The starting design is a 124-residue nanobody, modelled against an AlpA family phage regulatory protein from Pseudomonadota. Every structure and outcome here is computed, and none has been checked by experiment.

Target sequence: MSASQSIGPLLRRPEVERETGLSRSSIYARMELGTFPRPRRIGLRAVAWPAAEVEAWKAQQPIA

Starting design: QVQLQESGGGLVQAGGSLRLSCAASGRTSSINAVGWFRQAPGKEREFVATVVLKIDLTVYADFVKGRFTLSRDNAKNMVYLQMNSLKPEDTAVYYCGAQIRALNLDEPGDYDYWGQGTQVTVSS

Folding the sequences together gives this model.
Amino acid sequence: MSASQSIGPLLRRPEVERETGLSRSSIYARMELGTFPRPRRIGLRAVAWPAAEVEAWKAQQPIA
Amino acid sequence: QVQLQESGGGLVQAGGSLRLSCAASGRTSSINAVGWFRQAPGKEREFVATVVLKIDLTVYADFVKGRFTLSRDNAKNMVYLQMNSLKPEDTAVYYCGAQIRALNLDEPGDYDYWGQGTQVTVSS
Repeated sequence: MSASQSIGPLLRRPEVERETGLSRSSIYARMELGTFPRPRRIGLRAVAWPAAEVEAWKAQQPIA
Repeated sequence: QVQLQESGGGLVQAGGSLRLSCAASGRTSSINAVGWFRQAPGKEREFVATVVLKIDLTVYADFVKGRFTLSRDNAKNMVYLQMNSLKPEDTAVYYCGAQIRALNLDEPGDYDYWGQGTQVTVSS
């Protein structure tokens, strides 16, 4: 999402896994440590992450 | 440490404009997001807008609806909030905040540094 005017579109966990290369367990472990953004509730048992927050996280990762 | 100083607040009539400034000093290279929040009396601090510095991505709260524009001048370590079409409900103290880790961009609890605030009052 380039020039987004809102916090923007949301990604479900499979999309987050694909975008980041992290497994489900790694995403949860990082959330527990405060090193990955926490998702939004979008339904009774449904969560999603703002794409902008995932992009911000990716930009902060070191180059290998 | 990082210090933030807001300026540009004041009294303006409804429909008017103001430009807020946030000057950052200190160890500013450690900051990955800078944003604006506002707080009216008796209310919680509310997200307005933030920029993710490494990718120059700006995000806004839904109530902004294109009325506010966040911009920056990296050479001066300045972030600006241009506020147009102001309404009486925009009356609040506006705070500049900064995050070391730009994780949850709209959560005040995730911001590590705050300025003192600048009052914006919009008369009807």

Residues are numbered sequentially along each chain, without an antibody numbering scheme. The binder's CDR2 lies along a target helix, with L57 on A52, I55 on E55, V52 on A56 and K54 on A59, while V59 reaches the target's I7. In CDR3, L103 rests on the target loop T35 to P37, and N104 and L105 meet the target's E53. The binder's D106 and D110 form salt bridges with the target's R40 and R38, respectively.

Each mutant is built on and compared with the best design so far, called the reference.

## Mutant 1: N104R

N104R is predicted to bind far more tightly than the starting design. The CDR3 asparagine packs against the target's P37, R38 and E53 and hydrogen-bonds to the latter two. Arginine keeps only the packing on R38 and E53, and the salt bridge from the binder's D110 disappears.

In exchange, the binder's R101 reaches the target's T35, and L105 settles against the target's I7 and A52. A better-seated loop may outweigh the lost polar bonds. This mutant becomes the reference.

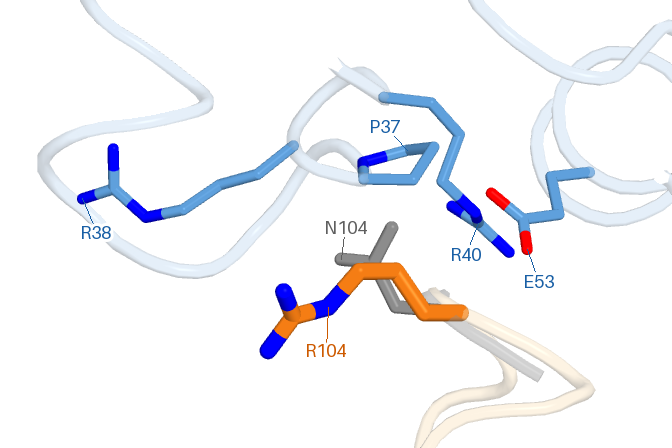
N104R beside the target's P37, R38, R40 and E53, with the old side chain gray, the new one orange and target residues blue. Only one of the repeated predictions is pictured each time, with dashes for its possible hydrogen bonds; the text goes by what most predictions agree on, which may be fewer bonds.

## Mutant 2: I55V

With I55V, predicted affinity falls. The CDR2 isoleucine lies against the target's E55, whereas valine, one carbon shorter, only grazes A59. In CDR3, R101 and L103 lose their contacts with the target's T35 and P37, and R104 approaches the like-charged R40. Isoleucine's extra reach probably helps seat the binder, and it stays.

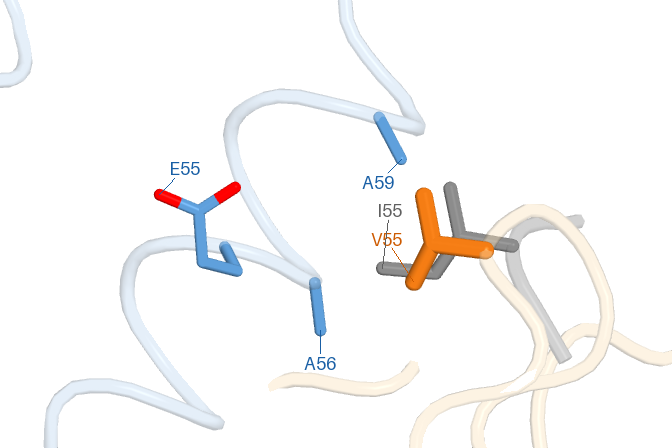
I55V with the target's E55, A56 and A59.

## Mutant 3: D106E

After D106E, modelled binding drops sharply. The CDR3 aspartate packs on the target's I7 and pairs with R40, close to the negative E53. Glutamate preserves the charge, yet the mutant has no reliable placement on the target. The extra methylene may misplace the carboxylate between an attractive and a repulsive neighbor.

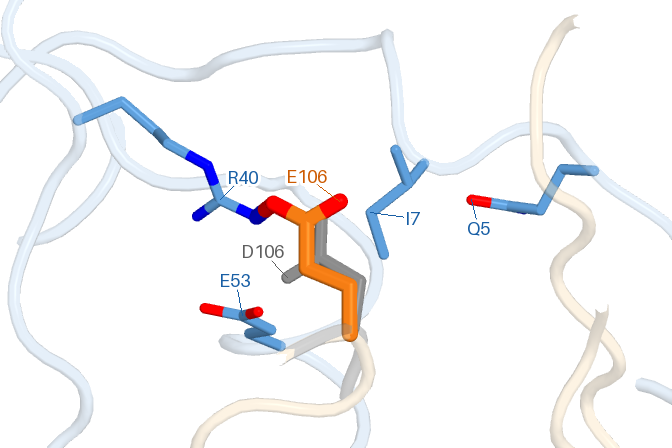
D106E with the target's Q5, I7, R40 and E53.

## Mutant 4: N32F+R104P+P108R

N32F+R104P+P108R is likely a major setback for predicted binding. In the reference, N32 of CDR1 touches the target's Q60, R104 lies on R38 and E53, and P108 makes no lasting contact. No dependable complex emerges. Removing one proline and adding another could reshape CDR3, but the edits cannot be judged separately here.

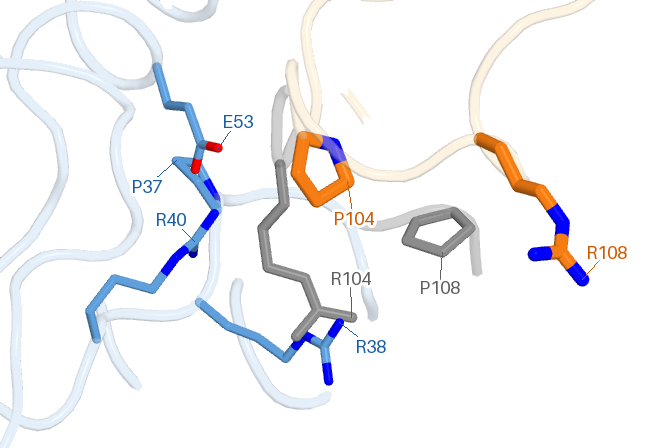
R104P and P108R with the target's P37, R38, R40 and E53.

## Mutant 5: L105E

L105E is expected to bind far more weakly than the reference. This CDR3 leucine packs on the target's I7, A52 and E53, and its backbone hydrogen-bonds to E53. The glutamate mutant finds no convincing pose, plausibly because it brings a negative charge to a largely nonpolar patch beside another carboxylate.

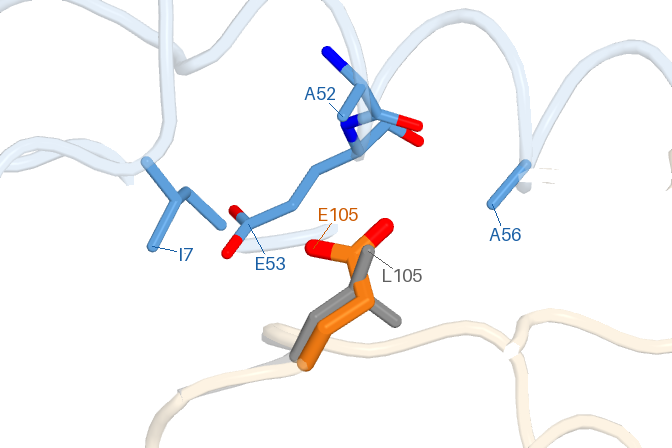
L105E laid onto the earlier design's pose, with the target's I7, A52, E53 and A56.

## Mutant 6: L57R+L103V+L105S

With L57R+L103V+L105S, computed affinity falls steeply. The binder's L57 covers the target's A52, L103 covers T35 to P37, and L105 covers I7, A52 and E53. Making these leucines charged, smaller and polar, respectively, leaves the binding mode unresolved. Lost hydrophobic packing is a reasonable explanation, though each edit's share is unknown.

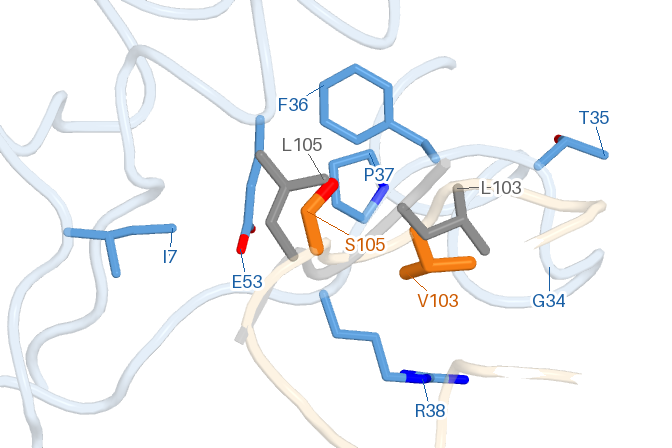
L103V and L105S laid onto the earlier design's pose, with the target's I7, G34 to R38 and E53.

## Mutant 7: L57V+R101K+D106E

L57V+R101K+D106E moves predicted binding far downward. The edits preserve chemical class at positions touching the target's A52, T35 and R40, respectively, but no trustworthy pose results. D106E does comparable damage alone, so this mutant says little about the other two.

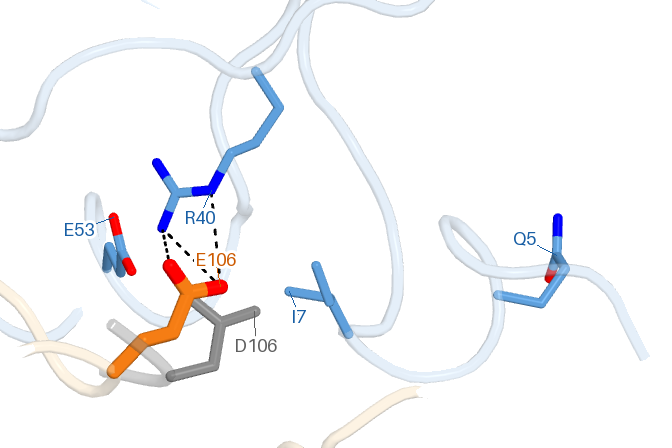
D106E in the triple mutant, with the target's Q5, I7, R40 and E53.

## Mutant 8: L57Y+R101N+L103H

L57Y+R101N+L103H is likely a large step back in modelled binding. Tyrosine still covers the target's A52, but N101 leaves T35 and just brushes Q60. H103 abandons the target's T35 to P37 to touch G34 and hydrogen-bond to its backbone.

The binder's I100 gains a backbone hydrogen bond to the target's Q60, and A102 gains packing on A56 and W57, while L105 loses I7. The gains apparently fail to replace the leucine contacts, though no single edit can be blamed.

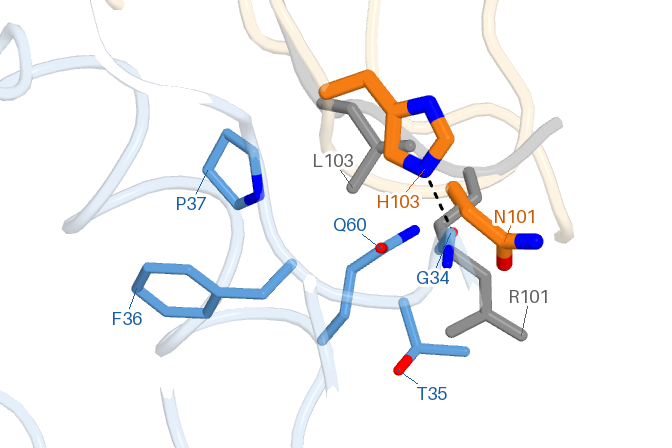
L103H and R101N with the target's G34 to P37 and Q60.

## Mutant 9: D56S+R101K+L105M

D56S+R101K+L105M is predicted to bind more tightly than the reference. Position 56 in CDR2 has no stable target contact before or after. K101 only skims the target's G34, T35 and Q60, where arginine rested on T35. M105 retains the packing on A52 and E53 and the backbone bond to E53, but not the contact with I7.

Elsewhere, the binder's K54 hydrogen-bonds to the target's A59 backbone, I100 bonds through its backbone to Q60, and A102 packs on A56, while L103 releases P37. A closer fit along the helix may explain the gain, which belongs to the edits as a group. All three are carried into the new reference.

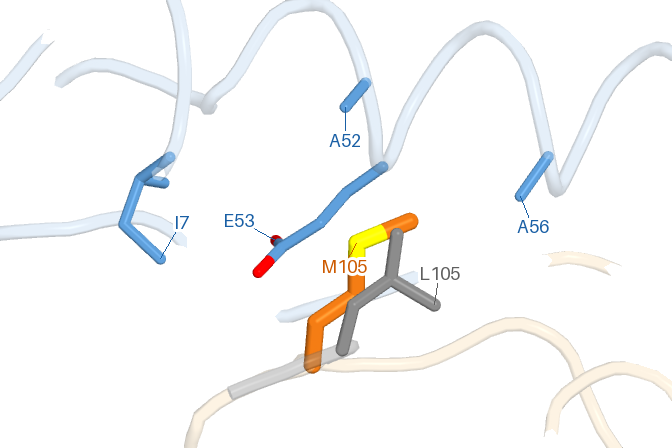
L105M with the target's I7, A52, E53 and A56.

## Mutant 10: R104N

With the reversion R104N, predicted affinity declines. Asparagine recovers its packing on the target's P37 and its hydrogen bonds to R38 and E53. The binder's D110 pairs with R38 again, and A102 gains packing on Q60. The contacts do not explain the decline, but arginine is now favored in two backgrounds, and it remains.

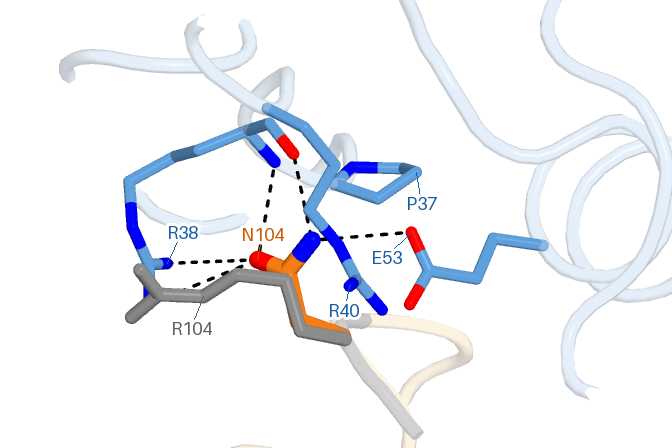
R104N with the target's P37, R38, R40 and E53.

## Mutant 11: V52T+K101D+D106Y

After V52T+K101D+D106Y, computed binding moves sharply downward, and the complex has no well-defined arrangement. Threonine brings a hydroxyl to the contact with the target's A56, aspartate reverses a charge at the rim, and tyrosine cannot form the salt bridge to R40. Any of these could contribute.

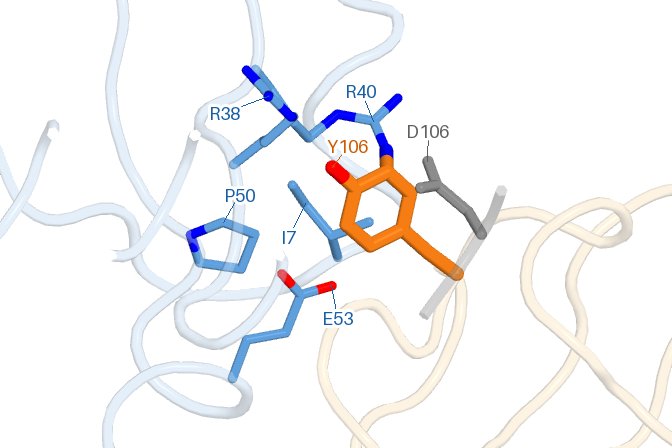
D106Y with the target's I7, R38, R40, P50 and E53.

## Mutant 12: L103A

L103A is likely a setback for predicted affinity. Leucine packs on the target's T35 and F36, whereas alanine makes only glancing contact with P37 and E53. The binder still docks, but a methyl group seems too small to cover this part of the loop.

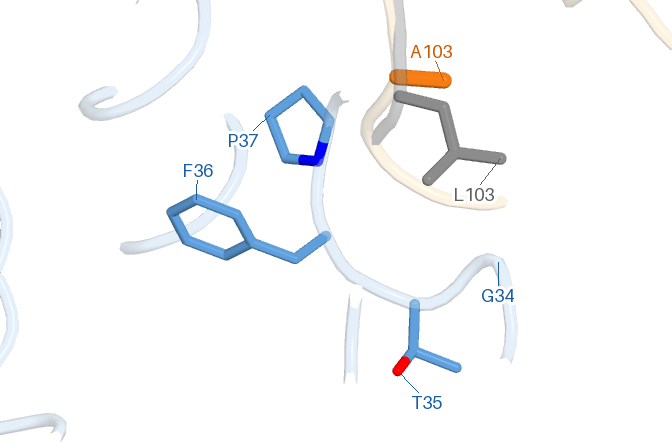
L103A with the target's G34 to P37.

## Mutant 13: R104K

R104K is expected to be much looser than the reference. Arginine's packing on the target's R38 and E53 gives way to an uncertain pose. Since lysine is also positive, charge alone cannot account for arginine's advantage. The broad, flat guanidinium group may matter.

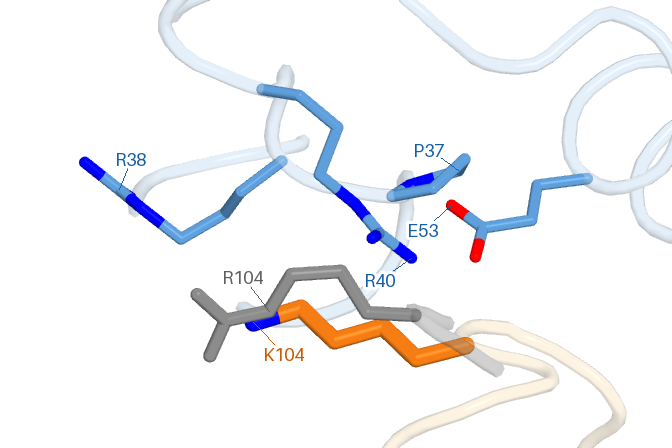
R104K with the target's P37, R38, R40 and E53.

## Mutant 14: I100L

With I100L, modelled affinity stays about where it was. Both residues hydrogen-bond to the target's Q60 through the CDR3 backbone, which presumably makes side-chain branching unimportant. The reference keeps isoleucine.

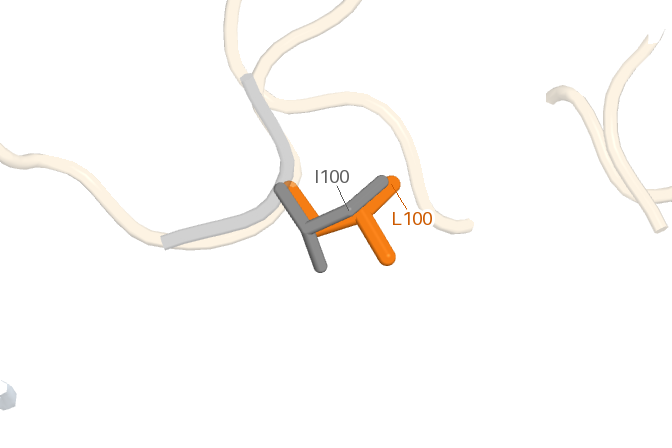
I100L, with no target residue close enough to be drawn.

## Mutant 15: L103F

L103F sends predicted binding steeply downward. Leucine fits against the target's T35 and F36, but with phenylalanine no credible pose is found. A larger, rigid ring may not fit there, so hydrophobicity alone appears insufficient.

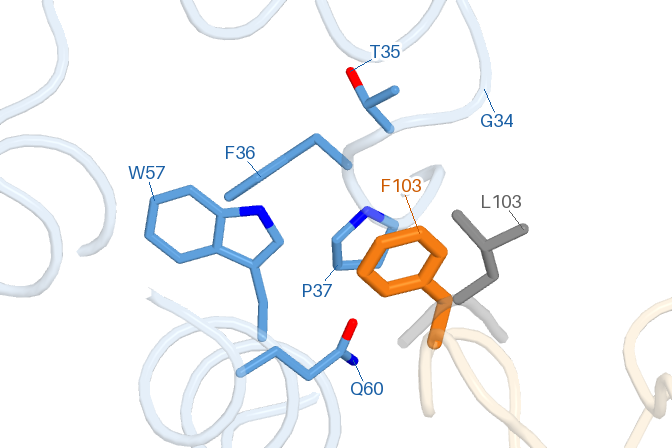
L103F with the target's G34 to P37, W57 and Q60.

## Mutant 16: L103I

L103I is likely a severe setback in computed binding. Isoleucine matches leucine's size, yet the contact with the target's T35 and F36 gives way to an unsettled complex. Branching next to the backbone may spoil the fit or the conformation of CDR3. Together with alanine and phenylalanine, this suggests a need for leucine's particular shape.

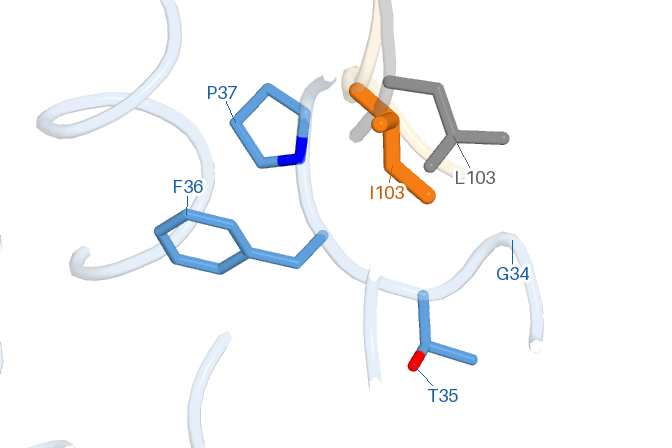
L103I with the target's G34 to P37.

## Mutant 17: K54Q

K54Q is predicted to bind much less tightly than the reference. Glutamine keeps the hydrogen bond from CDR2 to the target's A59 backbone and adds packing there, while L103 regains P37. However, the binder's I100 loses its bond to Q60, and A102 lifts off A56 and W57. The cost seems to arise in CDR3, away from the edit itself.

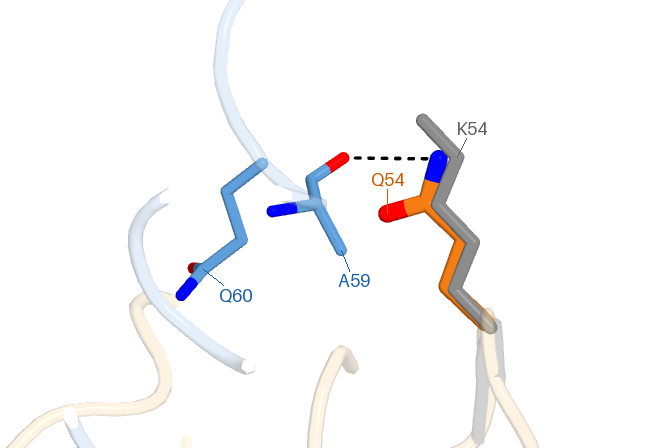
K54Q with the target's A59 and Q60.

## Mutant 18: R104P

With R104P alone, expected affinity falls a long way. Proline touches the target's P37 and R38 but loses E53, and the neighboring L103 comes away from T35 and F36. Its constrained backbone probably distorts the loop. This edit could by itself account for the result of mutant 4.

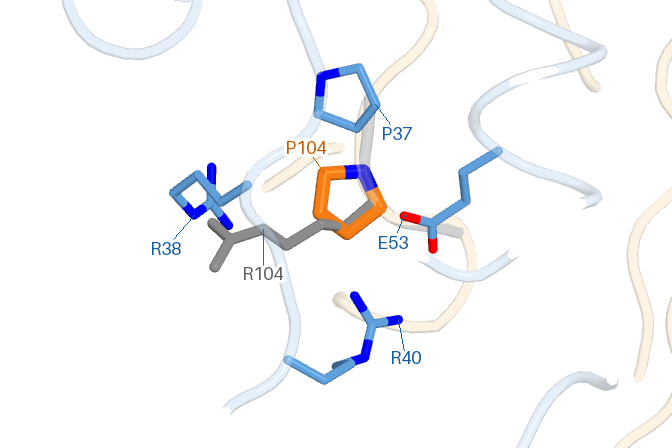
R104P with the target's P37, R38, R40 and E53.

## Mutant 19: N32M+A102F+M105K

After N32M+A102F+M105K, modelled binding drops greatly, with no reliable pose. In the reference, N32 lightly touches the target's A56 and Q60, A102 sits against A56 and W57, and M105 lies on A52 and E53. Phenylalanine may crowd the helix, and lysine may suit the nonpolar patch poorly, but neither effect is isolated.

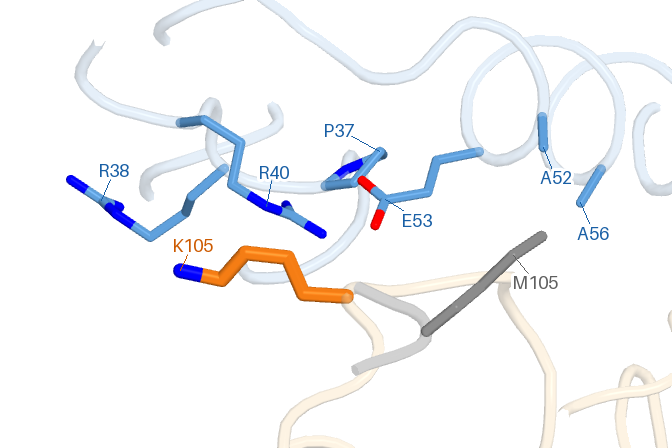
M105K laid onto the earlier design's pose, with the target's P37, R38, R40, A52, E53 and A56.

## The final design

The best design is mutant 9, which carries D56S+R101K+N104R+L105M. It is predicted to bind far better than the start, although its modelled interface is only moderately certain.

Final design: QVQLQESGGGLVQAGGSLRLSCAASGRTSSINAVGWFRQAPGKEREFVATVVLKISLTVYADFVKGRFTLSRDNAKNMVYLQMNSLKPEDTAVYYCGAQIKALRMDEPGDYDYWGQGTQVTVSS

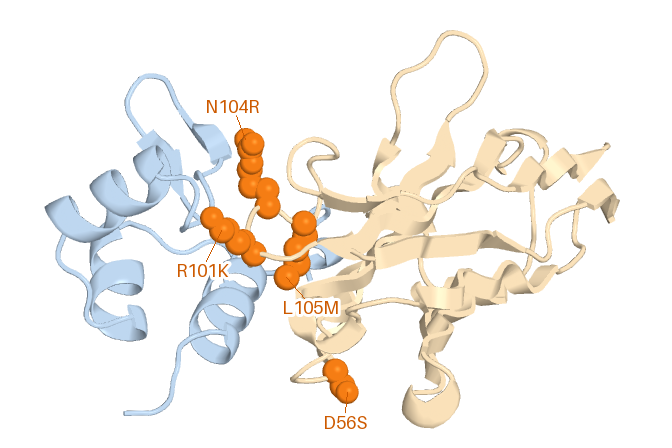
The final complex, with the target pale blue, the binder pale orange and side chains that differ from the start as orange spheres.

## What the target wants

The predictions favor a precisely shaped CDR3. They call for leucine at 103 against the target's T35 and F36, arginine at 104 against R38 and E53, and the short aspartate at 106 opposite R40. Position 105 accommodates leucine or methionine over A52 and E53. A small residue at 102 appears to suit A56 and W57, though it is never varied alone, and position 100 accepts isoleucine or leucine.

Along the target helix, the predictions favor the binder's K54 and I55, with V52 and L57 supplying nonpolar cover. The framework's F47 joins V59 on the target's I7, and D62 touches A3.

The edits to avoid include a negative charge at 105, proline at 104, a smaller, aromatic or beta-branched residue at 103, and the seemingly conservative I55V, R104K and D106E. On this surface, shape and loop seating appear to matter more than added hydrogen bonds.